The target is ribonuclease VapC from Methylocystis heyeri.

Target sequence: MLTPFVVDASFAASWFLPDEANPATTALGRQAAREPPLMPSLFLHEMRSLFVMAARRGRGSKDDMLQQLDVVEKLYGKHAGSGDGLAIARLAFKHNLTSYDATYLALALDHEAPLATLDKALAAAAKAEGVTVLGPLGAS

Starting minibinder sequence: SEEEIEKRLQKALYRLMDVVVESKLTTPEIKKLIKELLKLLDKIEGGDDDALDAFVEVIEKLEEAVKQ

Modelled complex:
């Protein structure tokens, strides 16, 4: 029985940016293709920034980055909301996270869901809160 | 029905995601097919129901192209 997981932008980038292709995240990408993962509204803002910055840094053409971003926007135009701002801020203070990272952790706690992230600080905070971390950072 | 069309579209979008995840390299053929799919999605959102059948045909071509 598949359980929905929360995905952050760092993990999702490995699915959509060709130079970030990662065998350790591919199985969860196939799961996400069958059952949409959870993400906050912040997710699309972060993905837009990632693709714009990738193009600016020469990691692919602007047209290629826009095409991949258009795929992301069409797949994930609906989201799980923005979360409780005070709960997010408390997690950010507790774990010395950015508010953006704490948003993902809060969503995982609210849904009692595992978290897929390639961000080491977020993964460590998730483990400290008893949230299962999926992907390569969960194995260690 | 409109509900059946939405379910077919959602299934087709998940097939697109599966192909994108499996593709390690973007070849010119794959880029062209994805561009066609994105244009068809715009037509479907604009109410062109025939575009959904075309979308399914193109996604099948994309799935074949990724397997090579």
């Amino acid at each position: 029985m598949l359980t929905p997981f929360v995905v952050d932008a760092s993990f999702a980038a490995s699915w959509f940016l060709p130079d970030e292709a990662n065998p350790a995240t591919t199985a969860l990408g196939r799961q996400a293709a069958r059952e949409p993962p959870l993400m906050p509204s912040l997710f699309l803002h972060e993905m837009r920034s990632l693709f714009v910055m990738a193009a600016r840094r020469g990691r692919g053409s602007k047209d290629d980055m826009l095409q991949q971003l258009d795929v992301v926007e069409k797949l994930y135009g609906k989201h799980a909301g923005s979360g409780d701002g005070l709960a997010i801020a408390r997690l950010a203070f507790k774990h010395n996270l950015t508010s953006y990272d704490a948003t993902y952790l809060a969503l995982a706690l609210d849904h009692e869901a595992p978290l897929a992230t390639l961000d080491k600080a977020l993964a460590a905070a998730a483990k400290a809160e008893g949230v299962t971390v999926l992907g390569p950072l969960g194995a260690s | 029905s409109e509900e059946e069309i939405e379910k077919r579209l959602q299934k087709a979008l998940y097939r697109l995601m599966d192909v994108v995840v499996e593709s390690k390299l973007t070849t010119p053929e794959i880029k062209k097919l994805i561009k066609e799919l994105l244009k068809l999605l715009d037509k479907i959102e604009g109410g062109d129901d025939d575009a959904l059948d075309a979308f399914v045909e193109v996604i099948e071509k994309l799935e074949e192209a990724v397997k090579q």

Nothing here rests on binding measurements; all structures and outcomes are computed predictions.

## Design 1: E22V, K24R

Binder E22, in helix 1, formed a salt bridge with target R30, while K24, in the following loop, rested against target A21. Once E22V and K24R were introduced, the predicted interaction strengthened, and this became the baseline.

V22 lay against target R30, which now paired with binder D18. R24 kept the A21 contact and added a hydrogen bond to the backbone of target S14. Either substitution could have helped: the target's arginine gained a nonpolar neighbour while still having an acidic partner, and the loop gained a polar anchor.

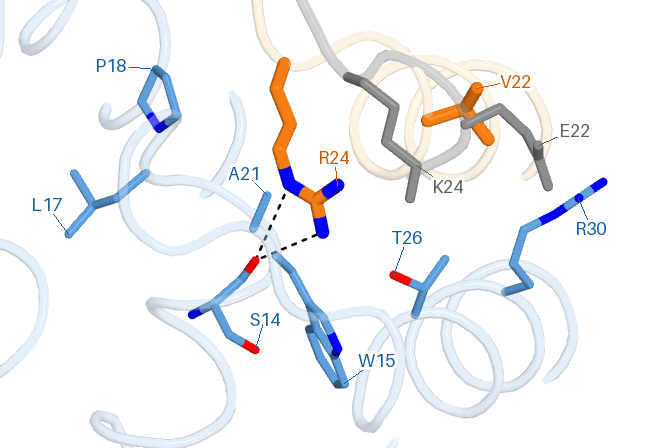
K24R and E22V near target S14, A21 and R30, with the old binder laid onto the new pose (old side chains gray, new ones orange, target residues blue). The close-ups each come from a single predicted structure, whose polar contacts are dashed; some don't hold up in repeat predictions, and the text doesn't count them.

## Design 2: E6Q, R24K, E29R, A54E

Of these binder positions, only R24 consistently touched the target, at S14 and A21. The variant was predicted to bind about as strongly as the baseline, which was retained.

K24 still met target A21 but lost the backbone hydrogen bond. That suggests the bond was dispensable and E22V mattered more in design 1, although the other substitutions here could have masked a loss.

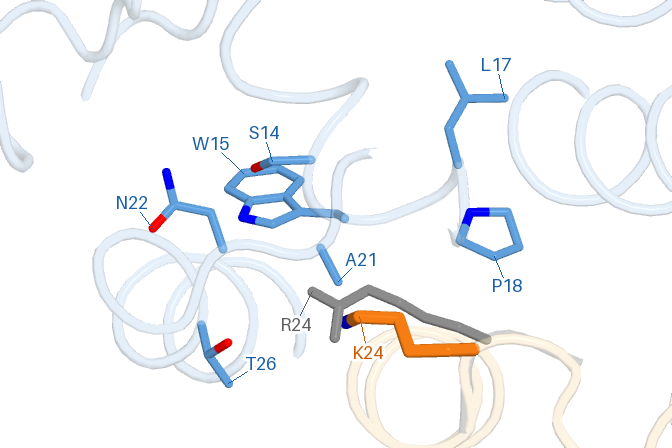
R24K beside target S14, P18 and A21.

## Design 3: L13F, K35T

Binder L13, in helix 1, only grazed target L75, as did helix 2's K35 with target Q67. Owing to L13F and K35T, the modelled complex weakened, and both were dropped.

F13 brushed target K74 and L75, and T35 hydrogen-bonded to Q67, but binder V22 lost its contact with target R30. The bulkier ring may have nudged helix 1, though its effect cannot be separated from the threonine's.

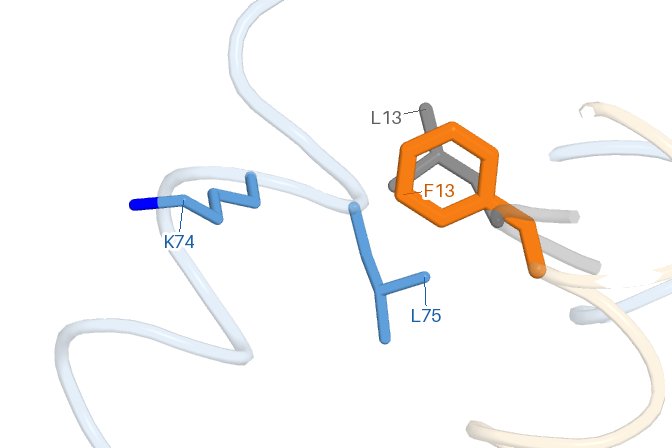
L13F next to target K74 and L75.

## Design 4: I34P, L38N

In binder helix 2, I34 leaned on target Q67, and L38 sat among target Q67, D70, V71 and K74. Predicted binding after I34P and L38N deteriorated sharply, so the baseline stood.

No reliable bound arrangement emerged, leaving no new contacts to inspect. Both substitutions were plausible causes: proline disrupts a helix's backbone hydrogen bonds, and asparagine is a polar, poor replacement for leucine against a valine.

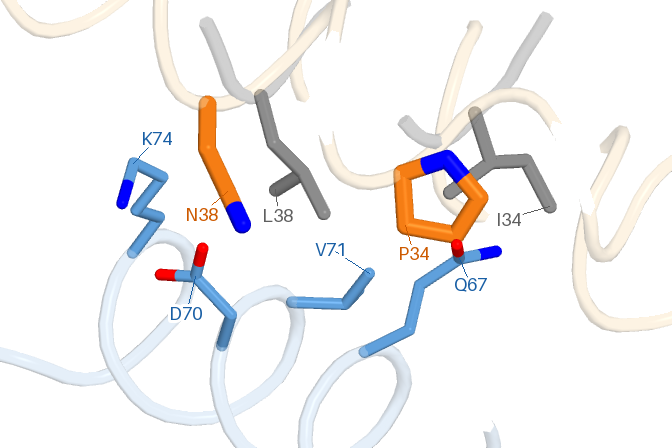
L38N and I34P facing target Q67, D70, V71 and K74, with the variant laid onto the earlier design's pose.

## Design 5: E3A, Y14S

Both sites were in binder helix 1, where E3 had no lasting target contact and Y14 lay across target A33, R34 and P36. With E3A and Y14S in place, the computed interaction grew stronger, and both were carried forward.

Binder S14 traded the ring's packing for a hydrogen bond to the backbone of target A33. A small hydroxyl-bearing residue may suit this end of a target helix better than a large aromatic one. Alanine might also have helped by favoring the binder's helix.

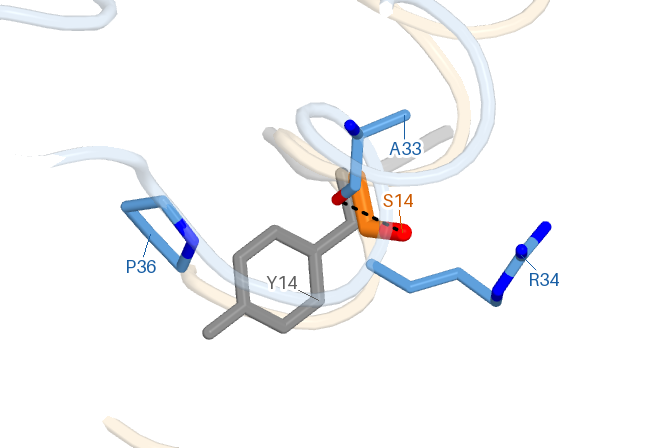
Y14S alongside target A33, R34 and P36.

## Design 6: L13F, L25I

Binder L13 contacted target L75, and the loop's L25 contacted target D64 and Q68. The L13F/L25I variant was predicted to bind less strongly and was set aside.

F13 reached target K74 as well as L75, I25 kept only Q68, and binder D18 stopped packing against target R30. L13F had now accompanied a setback with different partners, which cast suspicion on the phenylalanine without isolating it.

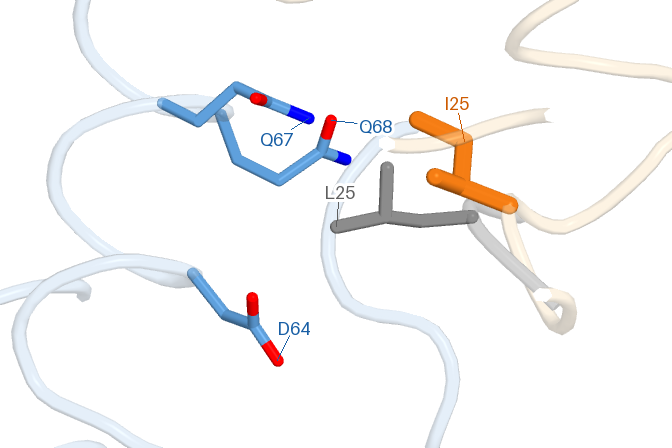
L25I near target D64, Q67 and Q68.

## Design 7: I5A, K67A

Neither binder I5, in helix 1, nor K67, in helix 3, had a regular partner on the target. With I5A and K67A, the complex was predicted to hold together much as before, and the baseline was unchanged.

The alanines also stayed clear of the target, which likely explains why trimming these side chains mattered little.

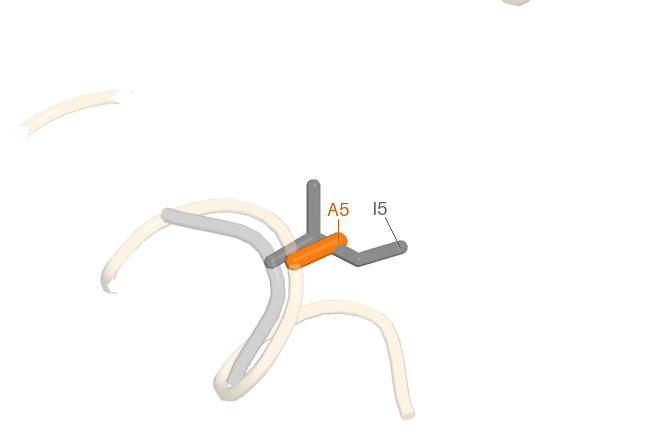
I5A, with no target residue close enough to be drawn.

## Design 8: D18Q, V20L

In binder helix 1, D18 lay against target R30 and formed a salt bridge with it, while V20 touched target F16 and V71. After D18Q and V20L, modelled binding deteriorated greatly, and neither was kept.

The neutral Q18 met target A33 instead of R30, and L20 lost F16. Binder L38 picked up target K74, but binder M17, V22 and L25 lost target G29, R30 and D64, respectively. Such scattered losses suggest that the binder sat differently, whether from the missing charge pair, the larger leucine or both.

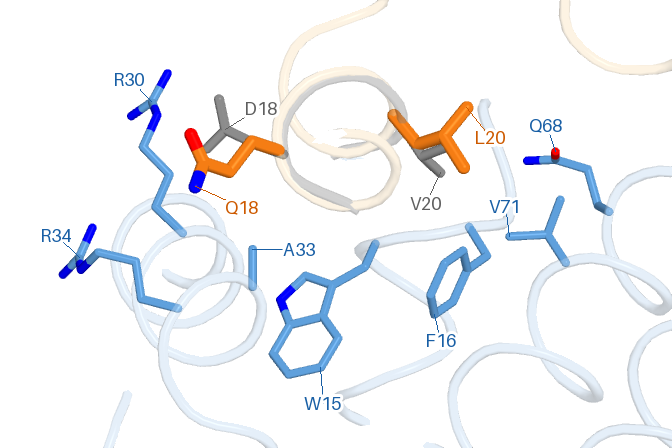
V20L and D18Q among target F16, R30, A33 and V71.

## Design 9: M17F, L38I

Binder M17 reached from helix 1 into a pocket lined by target W15, F16, G29, A32, A33 and L75; binder L38 rested on target D70 and V71. Once M17F and L38I were introduced, the predicted interaction weakened severely, and the pair was discarded.

The binder could not be placed with confidence. A rigid ring may not fit where flexible methionine did, and isoleucine's branch near the backbone may have spoiled helix 2's packing.

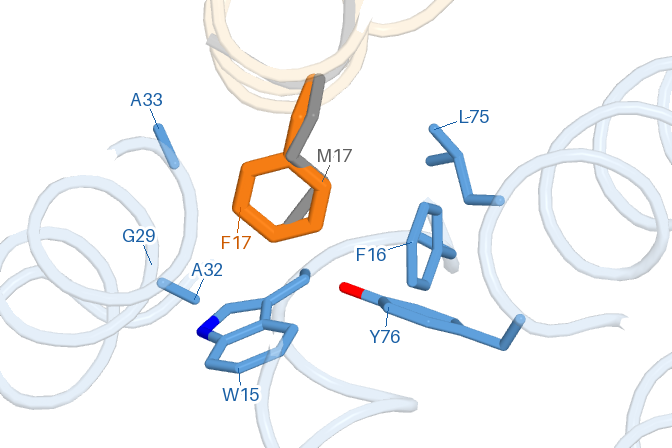
M17F with target W15, F16, A33 and L75 around it.

## Design 10: V21Y, D42Y

Binder V21, in helix 1, sat against target T26 and G29, and D42, in helix 2, formed a salt bridge with target K74. The V21Y/D42Y variant was expected to bind far less strongly and went no further.

Its position on the target was uncertain. Valine's close approach to a glycine likely left little room for tyrosine, and D42Y removed the charge that complemented the target's lysine.

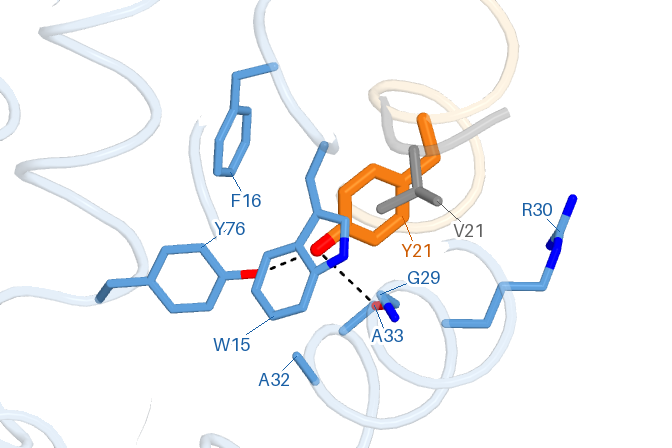
V21Y near target W15, G29 and R30.

## Design 11: L38F, D42M

These neighbours on binder helix 2 met one target helix, L38 at D70 and V71, and D42 at K74. Owing to L38F and D42M, the computed complex weakened drastically, leaving the baseline in place.

There was no dependable bound structure to read. Crowding by phenylalanine and loss of the salt bridge were both reasonable explanations.

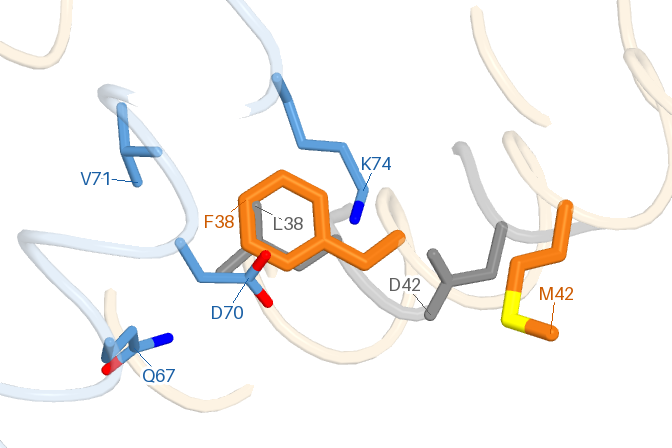
L38F and D42M opposite target D70, V71 and K74.

## Design 12: K35Y, E45P

Binder K35 and E45, both in helix 2, only skimmed target Q67 and K74, respectively. Predicted binding after K35Y and E45P remained comparable, and they were not adopted.

Y35 remained marginal and P45 made no persistent contact. Binder L25 and L38 gained target P18 and K74, respectively, while binder R24 lost its hydrogen bond to target S14. Proline was perhaps tolerated because it lay near the helix's end, beyond the main contacts.

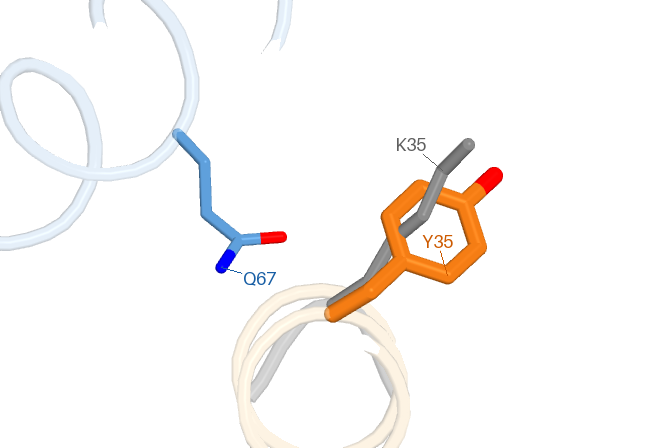
K35Y beside target Q67.

## Design 13: E36R, I44Y

Neither E36 nor I44, in binder helix 2, steadily engaged the target. Once E36R and I44Y were introduced, the modelled interaction strengthened, and both joined the baseline.

The new side chains stayed off the interface too. Binder D42 came near the like-charged target D70, and binder D18 lost its packing against target R30 but kept the salt bridge. These contacts do not explain the gain.

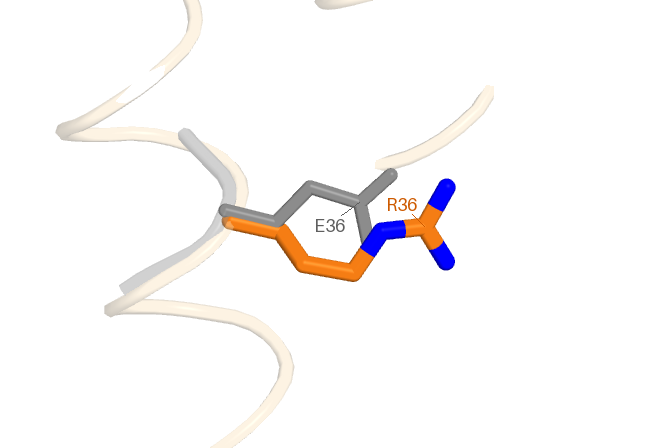
E36R, with no target residue near enough to show.

## Design 14: L13H, D18L, R24I, L41D

Binder L13 and L41 touched target L75 and K74, respectively, and D18 paired with target R30. Binder R24 lay on target A21 and hydrogen-bonded to target S14 and T26. The variant was predicted to bind much less strongly and was rejected.

No trustworthy placement was found. Nonpolar contacts had become polar or charged, and charged ones nonpolar, so several mismatches could have contributed.

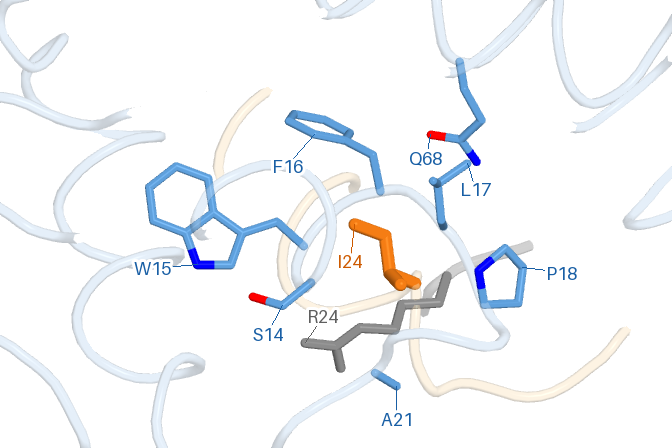
R24I near target S14, W15, P18 and A21.

## Design 15: S14Q, L38I

Binder S14 hydrogen-bonded to the backbone of target A33, and in this baseline L38 touched target D70, V71 and K74. Owing to S14Q and L38I, the predicted complex weakened greatly, and both were dropped.

Q14 rested on target A33 and bonded to the backbone of R34 instead. I38 lost target K74, and binder V21 lost target T26. Every design replacing L38 had fared badly, suggesting that leucine's shape mattered, although the longer glutamine could also have displaced helix 1.

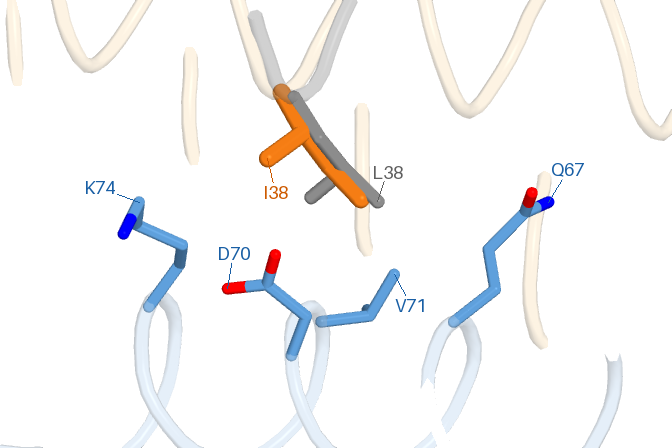
L38I facing target D70, V71 and K74.

## Design 16: L13A, V20L, V22A, K31Y

Binder L13 met target L75, V20 met target F16 and V71, and V22 met target R30. In helix 2, K31 made a salt bridge with target D64 and a backbone hydrogen bond with target Q67. Computed binding after these substitutions deteriorated steeply, so none was retained.

The bound arrangement was too uncertain to interpret. V20L was again a suspect, as in design 8, but the alanines also removed nonpolar surface and the tyrosine removed a charge.

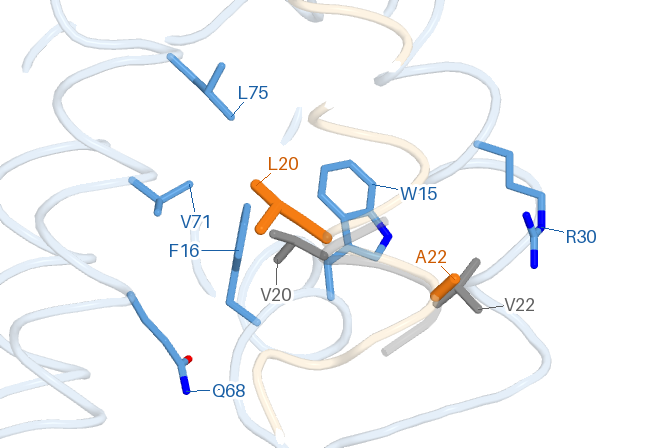
V20L and V22A with target F16, R30 and V71.

## Design 17: A12G, V19A, L25G, K32A

Binder A12 and V19, in helix 1, and K32, in helix 2, lacked stable target contacts; the loop's L25 touched target D64 and Q68. Once these substitutions were introduced, the predicted interaction strengthened, giving a new baseline.

G25 no longer engaged the target, but binder R24 and T26 both settled against target P18. Binder M17 lost target G29 and A32, and binder V20 lost target V71. Glycine's backbone freedom may have let the loop fit better, though no variant tested it alone.

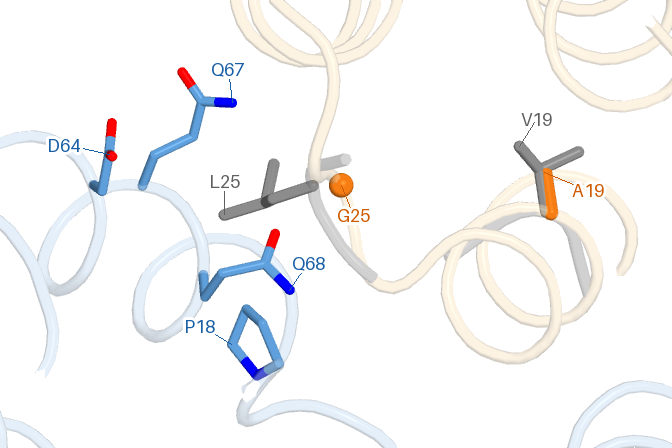
L25G and V19A near target P18, D64 and Q68.

## The resulting binder

Design 17 was the best overall, with far better predicted binding than the start. It carried E3A, A12G, Y14S, V19A, E22V, K24R, L25G, K32A, E36R and I44Y.

Final sequence: SEAEIEKRLQKGLSRLMDAVVVSRGTTPEIKALIKRLLKLLDKYEGGDDDALDAFVEVIEKLEEAVKQ

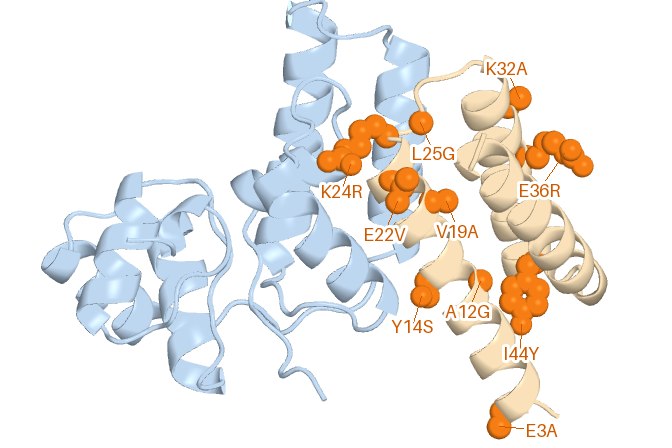
The whole final complex, with the target pale blue, the binder pale orange and side chains that differ from the start as orange spheres.

The predictions favor a nonpolar centre on binder helix 1: flexible M17 against target W15, F16, A33 and L75, compact valines at 20 and 21 against target F16, W15 and G29, and leucine at 13 against target L75. On helix 2, they favor leucine at 38 over target D70 and V71, flanked by I34 and L41.

Around that centre, they favor complementary charges, with binder D18, K31 and D42 facing target R30, D64 and K74, respectively. The best design also had a small serine at 14 for the backbone of target A33, valine at 22 beside target R30, and a glycine-containing loop against target P18. Arginine and lysine both appeared acceptable at binder position 24.

Because substitutions always came in groups, these preferences remain inferences. The predictions argue against aromatic rings at binder positions 13, 17 and 21, leucine at 20, proline in the middle of helix 2, removal of the salt-bridging charges, and replacing L38, even with isoleucine.